Q: The target is proteasome subunit beta from Nematocida: MDALFGVAGKNYVVLACDTMYRNNILVPKSDHNKCVEINDKAAVISGGNLGDCARVIHGVLEGVKYESIAHDLVITEQAFASTLQMEIHNNLRKSPVDVTSIVGGLSEGVGKLYMIDQYGACTSYKYMATGYCSPFFLTKMKMCHNEETPVEETVELLKEIYEGIKKRLVLNYGILHFCIITEDGIKQL

The starting minibinder is: SSYMELVRRYQEKFLKRLEAIPNGGDSPRGRRIRKLKRRAAKAIKEENFMLAELLLSEAERLAN

Predicted starting complex, target first:
Amino acid sequence: MDALFGVAGKNYVVLACDTMYRNNILVPKSDHNKCVEINDKAAVISGGNLGDCARVIHGVLEGVKYESIAHDLVITEQAFASTLQMEIHNNLRKSPVDVTSIVGGLSEGVGKLYMIDQYGACTSYKYMATGYCSPFFLTKMKMCHNEETPVEETVELLKEIYEGIKKRLVLNYGILHFCIITEDGIKQL
Amino acid sequence: SSYMELVRRYQEKFLKRLEAIPNGGDSPRGRRIRKLKRRAAKAIKEENFMLAELLLSEAERLAN
């Protein structure tokens, strides 16, 4: 099960995901990047079936970019999340997809996060996680989350939580990949 | 069909959202809001929900 995390703070969003591909092989790809940049203020991370993720995320991104350019409109994290939700709903009755996503973005200095599961359920909180990591992450973030925490400290906190998860769950998760959204744009680590 | 029901539910959701946006005053900002709302109504009717989402998001931003 893929490990996806999101944290929204003052003037930033941090998205994080494990780097390992776990489809049908015990020998994982340690540098698999699950983050797709929507524009300079928004990004999405996804997990589940790799082919479904690539196809669905790419399709939605191409569509919103086309409409954005054709009509001179800004793609917000909310608009991308809503469109992704609609695409997942549209597939449920014909060819259901295995895609769970966290969409993050910065709109007018406010960090926003949206999680869309494989059934099209959409939720929004200031911190979010998926899969086996979720209970431990959410417990730690309930104790530690502060929107005023500088982004660099939030990144270090995520690394510490992730190491704690790896120790407790005895899982072969990879290195944590970061997608950091600020007013200066998106930085991937 | 259940696809047609899904489309109608999305149209109702977007129309309700559209009607909730204030039309703004007699100003360039207000005129921009009303233009976006008219374009959104057309997009909703044409079942172009991706475009409707972008138009409504921008109208809401200007009205806030």

A: All structures and binding effects discussed here are computed predictions, not laboratory measurements.

Q: The first variant changes the binder with Tyr10Gln, Phe14Leu and Ser57Asp. Both aromatic residues rest on target Met86, Tyr10 hydrogen-bonds to target His89, and Ser57 grazes target Thr76 and Ala79. Would dropping this variant mean missing a better binder?

A: No, drop it; predicted binding declines sharply. No reliable binding pose emerges. Losing both rings may leave target Met86 uncovered, though no single mutation can be blamed.

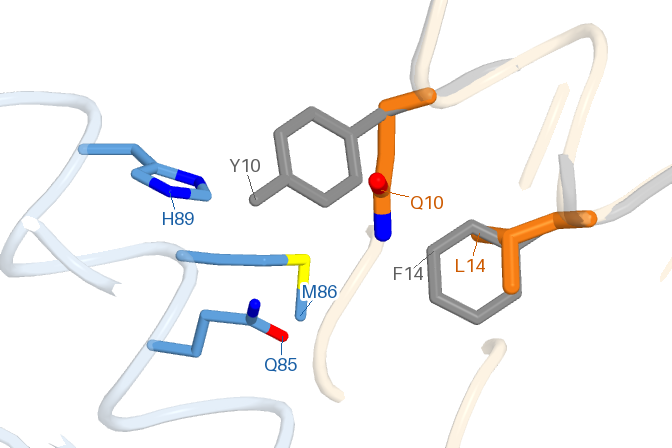
Tyr10Gln and Phe14Leu are overlaid on the parent pose, with old side chains gray, new ones orange, and target Gln85, Met86 and His89 blue. These views use one predicted model apiece and draw its polar contacts as dashes; the description keeps to bonds found in a majority of the models.

Q: Categorise Tyr10Asn, Arg17Leu and Glu53Trp together: affinity-enhancing, affinity-reducing or affinity-neutral. Tyr10 meets target Met86 and His89, Arg17 brushes target Gln78, and Glu53 touches target Ala79 and hydrogen-bonds to target Ser82.

A: Strongly affinity-reducing, as modelled. The binder's placement becomes uncertain. Tryptophan may be too bulky for Glu53's site, and asparagine too short to replace tyrosine.

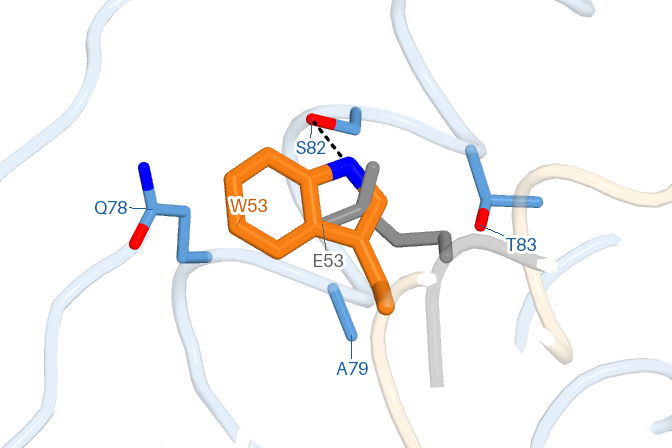
Glu53Trp is shown with target Gln78, Ala79, Ser82 and Thr83.

Q: Comment on whether Tyr10Glu with Phe14Leu, replacing two first-helix rings on target Met86, favours or disfavours binding.

A: It disfavours predicted binding. There is no trustworthy pose to inspect, but methionine generally packs well against aromatic rings, which neither replacement offers.

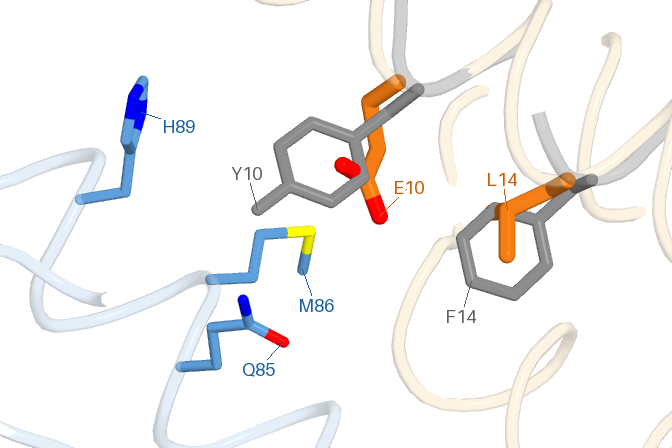
Tyr10Glu and Phe14Leu appear beside target Gln85, Met86 and His89.

Q: In the binder's third helix, Met50 lies against target Gly63, Val64, Glu67 and Thr83, Glu53 against target Ala79 and Ser82, and Leu54 against target Glu67 and Leu73. Is combining Met50Val, Glu53Lys and Leu54Ile harmful or helpful?

A: Very harmful, the prediction suggests. No convincing complex forms. Valine and isoleucine branch near the backbone and may fit poorly here, while lysine could forfeit the bond to target Ser82.

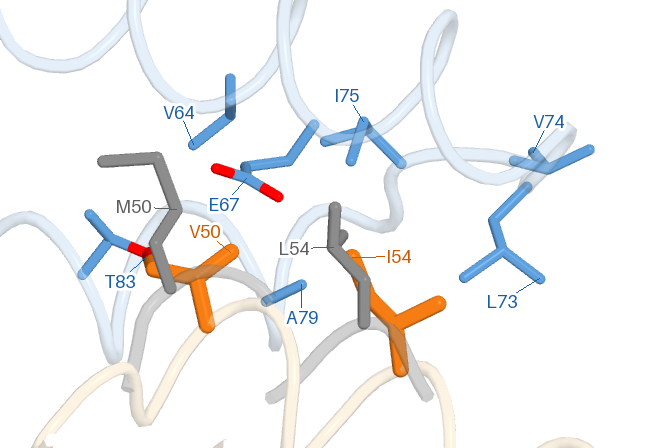
Met50Val and Leu54Ile are shown among target Val64, Glu67, Leu73 and Thr83.

Q: Arg17 only skims target Gln78, while Leu54 sits on target Glu67 and Leu73. Would I miss a better binder by dropping Arg17Asn with Leu54Gln?

A: No, drop it; computed binding falls steeply. The pose is unresolved, plausibly because polar glutamine suits the patch around target Leu73 poorly.

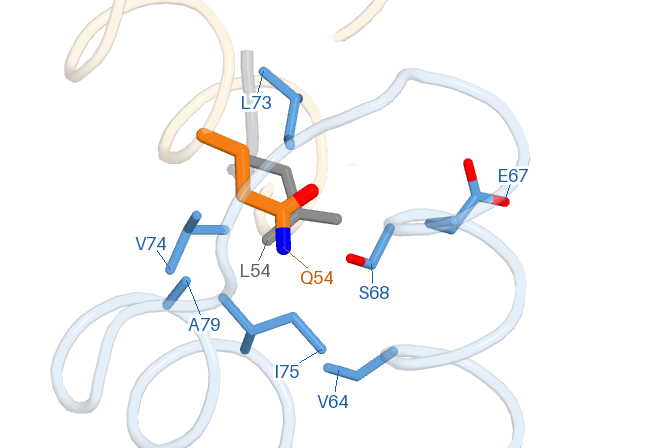
Leu54Gln appears among target Val64, Glu67, Leu73 and Ile75.

Q: Leu6 leans on target His89, and Tyr10 bonds to that histidine while covering target Met86. How would you categorise Leu6Arg with Tyr10Phe?

A: Affinity-reducing, by prediction. Arg6 still touches target His89 and Phe10 still covers target Met86, but the hydrogen bond disappears. The missing hydroxyl may matter, as may the added charge.

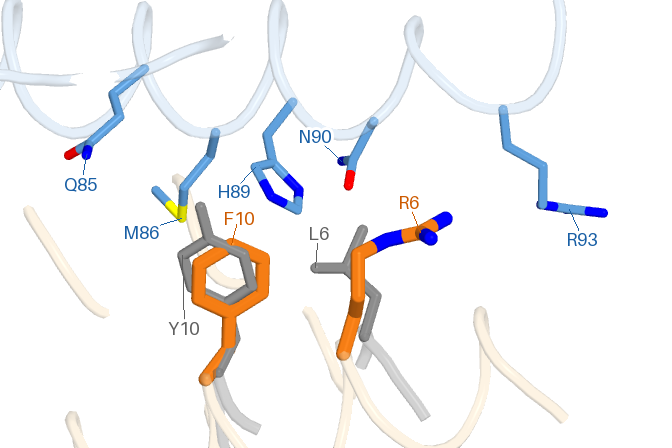
Tyr10Phe and Leu6Arg are shown with target Met86, His89 and Arg93.

Q: Does Leu6Ser with Leu55Trp favour or disfavour binding? These leucines contact target His89 and Leu73, respectively.

A: It disfavours binding in the model. With no dependable pose, I can only infer that serine offers too little packing or tryptophan too much bulk.

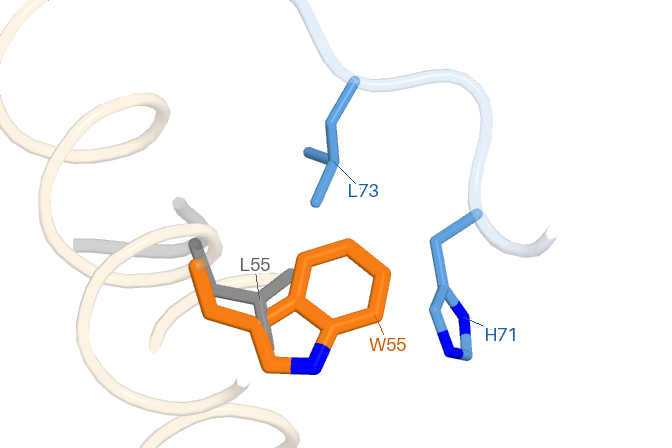
Leu55Trp appears beside target His71 and Leu73.

Q: Leu6 touches target His89, and Arg61 forms a salt bridge with target Glu108. Is Leu6Pro with Arg61Glu harmful or helpful?

A: Harmful, according to the prediction. Pro6 just reaches target Arg93, and Glu61 puts a negative charge near target Glu108. Attraction probably becomes repulsion, and proline may also distort the first helix.

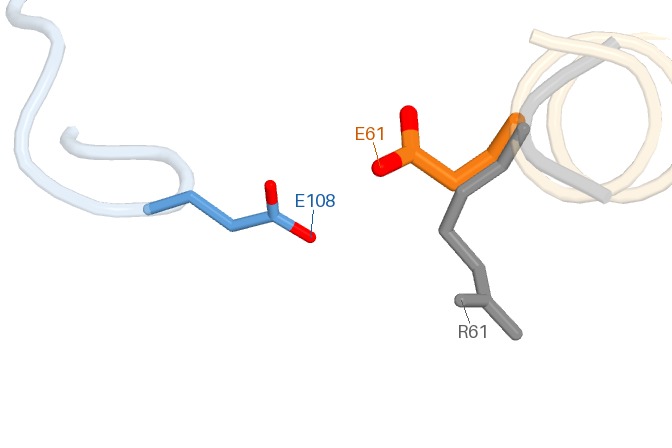
Arg61Glu is shown with target Glu108.

Q: I'm tempted to drop Tyr10Gln with Lys13Arg. Tyr10 engages target Met86 and His89, and Lys13 grazes target Gln85. Would I miss a better binder?

A: No, drop it; binding is expected to decline. Gln10 still touches target Met86 but lacks the bond to target His89, and Arg13 finds no lasting contact. Glutamine seems an incomplete substitute for tyrosine.

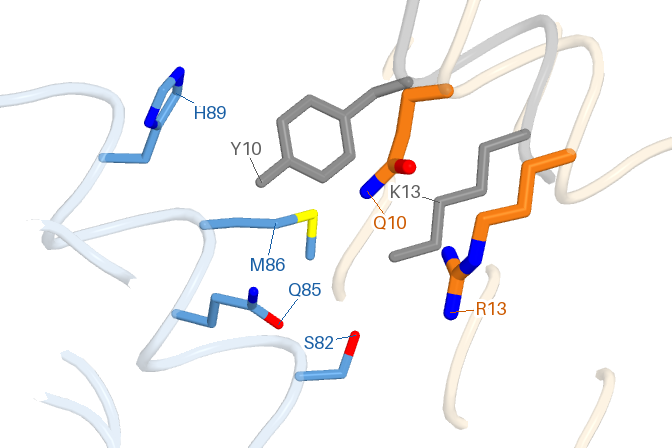
Tyr10Gln and Lys13Arg appear with target Ser82, Gln85, Met86 and His89.

Q: Categorise Arg39Ile with Glu58Gln. Arg39, in the second helix, hydrogen-bonds to target His71, and Glu58 rests on target Leu73.

A: Affinity-enhancing, as predicted, so this becomes the parent sequence. Ile39 only brushes target His71, while Gln58 keeps its packing and bonds to the backbone of target Val74. An amide can donate a hydrogen bond where glutamate cannot, which may help, though neither mutation is tried alone. Elsewhere, binder Arg32 bonds to the backbone of target Asp72, binder Glu53 bonds to target Gln78, and binder Leu54 trades target Leu73 for Val64.

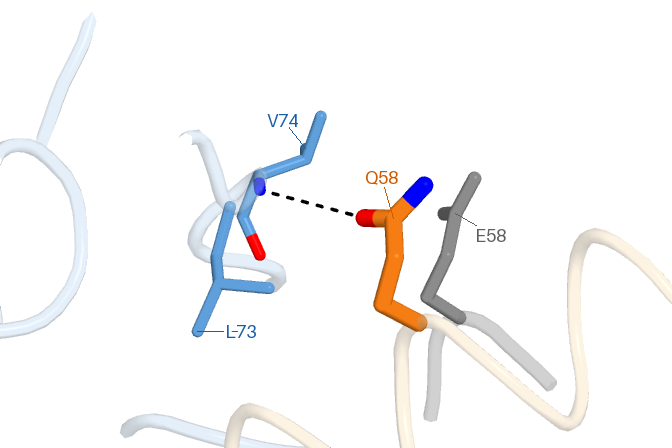
Glu58Gln is shown beside target Leu73 and Val74.

Q: Glu53 now bonds to target Gln78 and Ser82, while Ser57 skims target Thr76, Gln78 and Ala79. Is Glu53Val with Ser57His harmful or helpful?

A: Very harmful, as computed. Yet Val53 contacts target Thr83 and Met86, His57 bonds to target Thr76 and presses against Gln78 and Ala79, and binder Leu54 gains target Ile75. Losing the glutamate's hydrogen bonds may outweigh these additions.

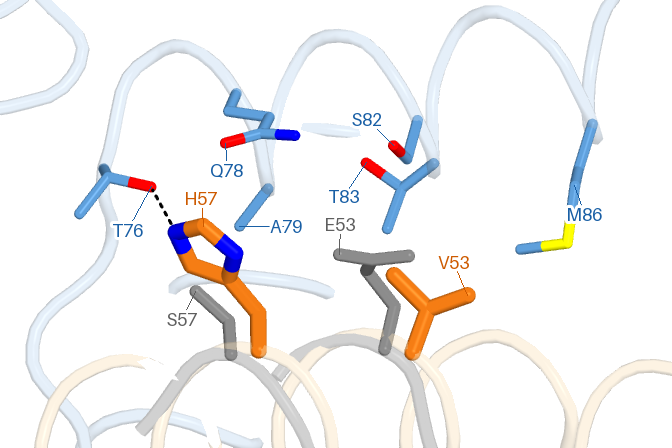
Glu53Val and Ser57His appear among target Thr76, Gln78, Ser82 and Met86.

Q: And is Arg32Lys with Ser57Met harmful or helpful? Arg32 bonds to the backbone of target Asp72, and Ser57 lightly touches target Thr76, Gln78 and Ala79.

A: Very harmful in the model, which cannot place the binder reliably. Lysine may not reproduce arginine's bonding geometry, or methionine may suit this partly polar site poorly.

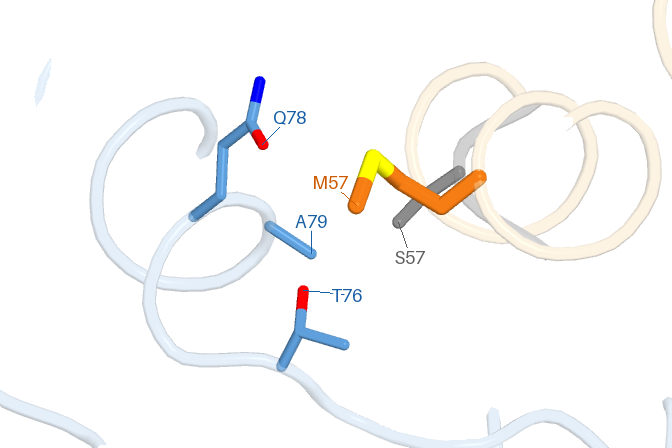
Ser57Met is shown with target Thr76, Gln78 and Ala79.

Q: Tyr10 bonds to target His89, and Glu53 to target Gln78 and Ser82. Would leaving out Tyr10Phe with Glu53Lys cost me a better binder?

A: No, leave it out; predicted binding is far weaker. No clear pose emerges. Both mutations remove oxygens that can accept hydrogen bonds, a plausible cause.

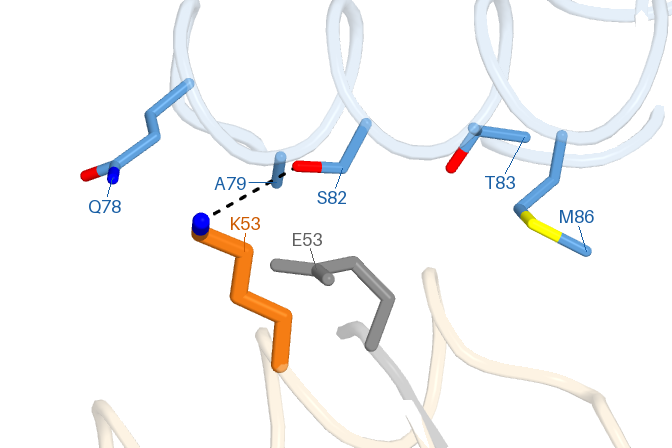
Glu53Lys appears beside target Gln78, Ala79 and Ser82.

Q: Categorise Phe49Tyr with Ser57Asp. Phe49 lies on target Met86, and Ser57 has only glancing contact with target Thr76, Gln78 and Ala79.

A: Affinity-enhancing in the prediction, and both join the parent sequence. Tyr49 stays on target Met86, while Asp57 bonds to target Thr76 and packs against it and Ala79. Binder Tyr10 switches its bonding from target His89 to Asn90 and the Met86 backbone, and binder Asn48 bonds to target Glu67. Binder Tyr3 loses its packing against target Arg93, and binder Arg32 its bond to target Asp72. A short acceptor may suit the threonine, although credit cannot be divided. Ser57Asp also appears in the first variant, so that decline may reflect its companion mutations.

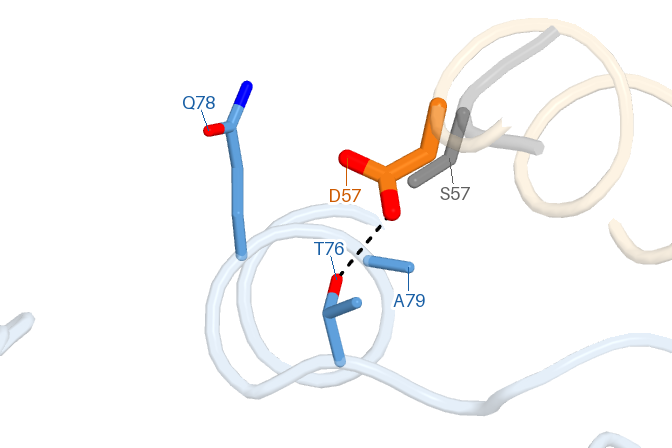
Ser57Asp is shown with target Thr76, Gln78 and Ala79.

Q: Comment on whether Met4Phe with Tyr10Arg favours or disfavours binding. Met4 has no consistent target contact, while Tyr10 covers target Met86 and bonds to its backbone and to target Asn90.

A: It disfavours modelled binding. Phe4 finds no steady partner, and binder Leu54 picks up target Val64. Arg10 keeps the packing and the bond to target Asn90 but loses the backbone bond, suggesting that tyrosine's shape fits better.

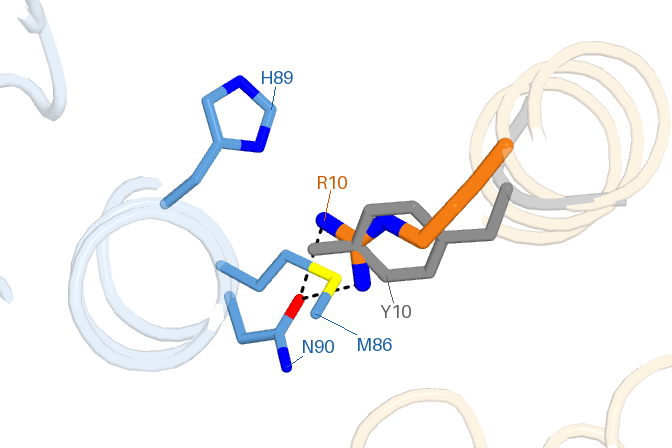
Tyr10Arg appears with target Met86, His89 and Asn90.

Q: Ser2 grazes target Arg93, and Leu6 now rests on target Asn90. Is Ser2Tyr with Leu6Gln harmful or helpful?

A: Neither, apparently; predicted binding is about the same, so the parent sequence stays. Tyr2 settles against target Arg93, Gln6 only brushes target His89, and binder Tyr10 loses its bond to the target backbone. Gains and losses may cancel.

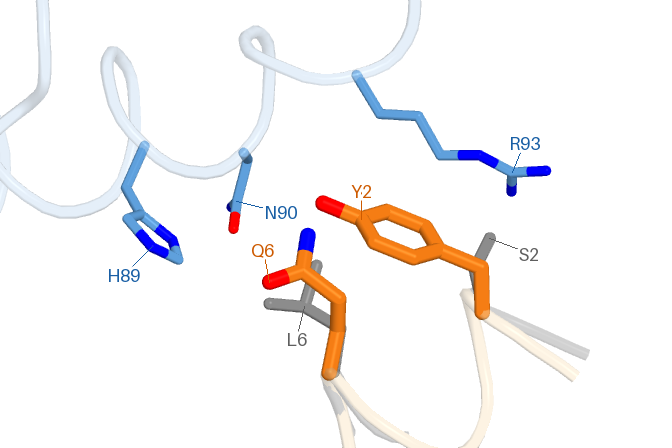
Leu6Gln and Ser2Tyr are shown with target His89, Asn90 and Arg93.

Q: I'm tempted to drop the variant with Met4Phe, Tyr49Trp and Leu55Ala. Met4 lacks a stable contact, Tyr49 lies on target Met86, and Leu55 on target Leu73. Would I miss a better binder?

A: Yes, keep it; it is predicted to bind better, and all three mutations carry forward. Trp49 covers target Met86, Ala55 scarcely reaches target Leu73, and Phe4 has no regular partner. Binder Arg32 regains its bond to target Asp72, and binder Ile39 and Leu54 pack against target His71 and Val64, respectively, though binder Tyr10 loses its backbone bond. A broader ring and a smaller residue at 55 may let the helices settle closer, but their effects are not isolated.

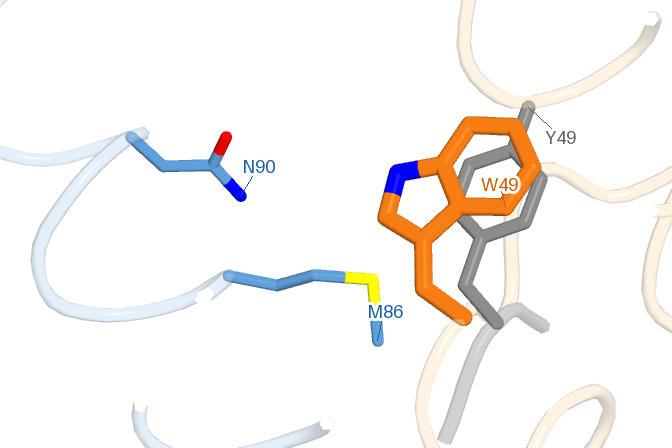
Tyr49Trp appears beside target Met86 and Asn90.

Q: Which design is best overall?

A: That last variant, with far better predicted binding than the start. It carries Met4Phe, Arg39Ile, Phe49Trp, Leu55Ala, Ser57Asp and Glu58Gln: SSYFELVRRYQEKFLKRLEAIPNGGDSPRGRRIRKLKRIAAKAIKEENWMLAELALDQAERLAN

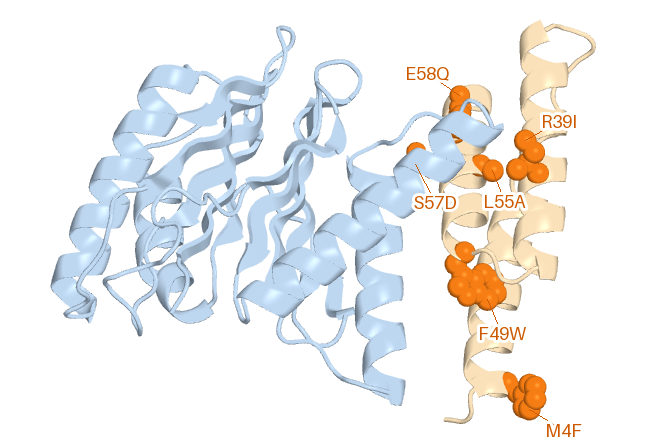
The final complex shows the target in pale blue, the binder in pale orange, and side chains that differ from the start as orange spheres.

Q: What does this target want from a binder?

A: The predictions favour aromatic rings around target Met86, supplied by binder Tyr10, Phe14 and Trp49, with the tyrosine also bonding to target Asn90. Binder Met50, Leu51 and Leu54 provide nonpolar packing across target Val64, Glu67, His71 and Leu73.

Around that core, they favour well-matched polar groups: binder Glu53 for target Ser82, a short Asp57 for target Thr76, the donors Arg32 and Gln58 for the target's loop backbone at Asp72 and Val74, and a positive Arg61 for target Glu108.

They argue against replacing binder Tyr10 or Glu53, since every such variant fares worse, and against a polar residue at binder position 54, great bulk at 55 or negative charge at 61. Because the mutations always come in combination, each preference remains an inference.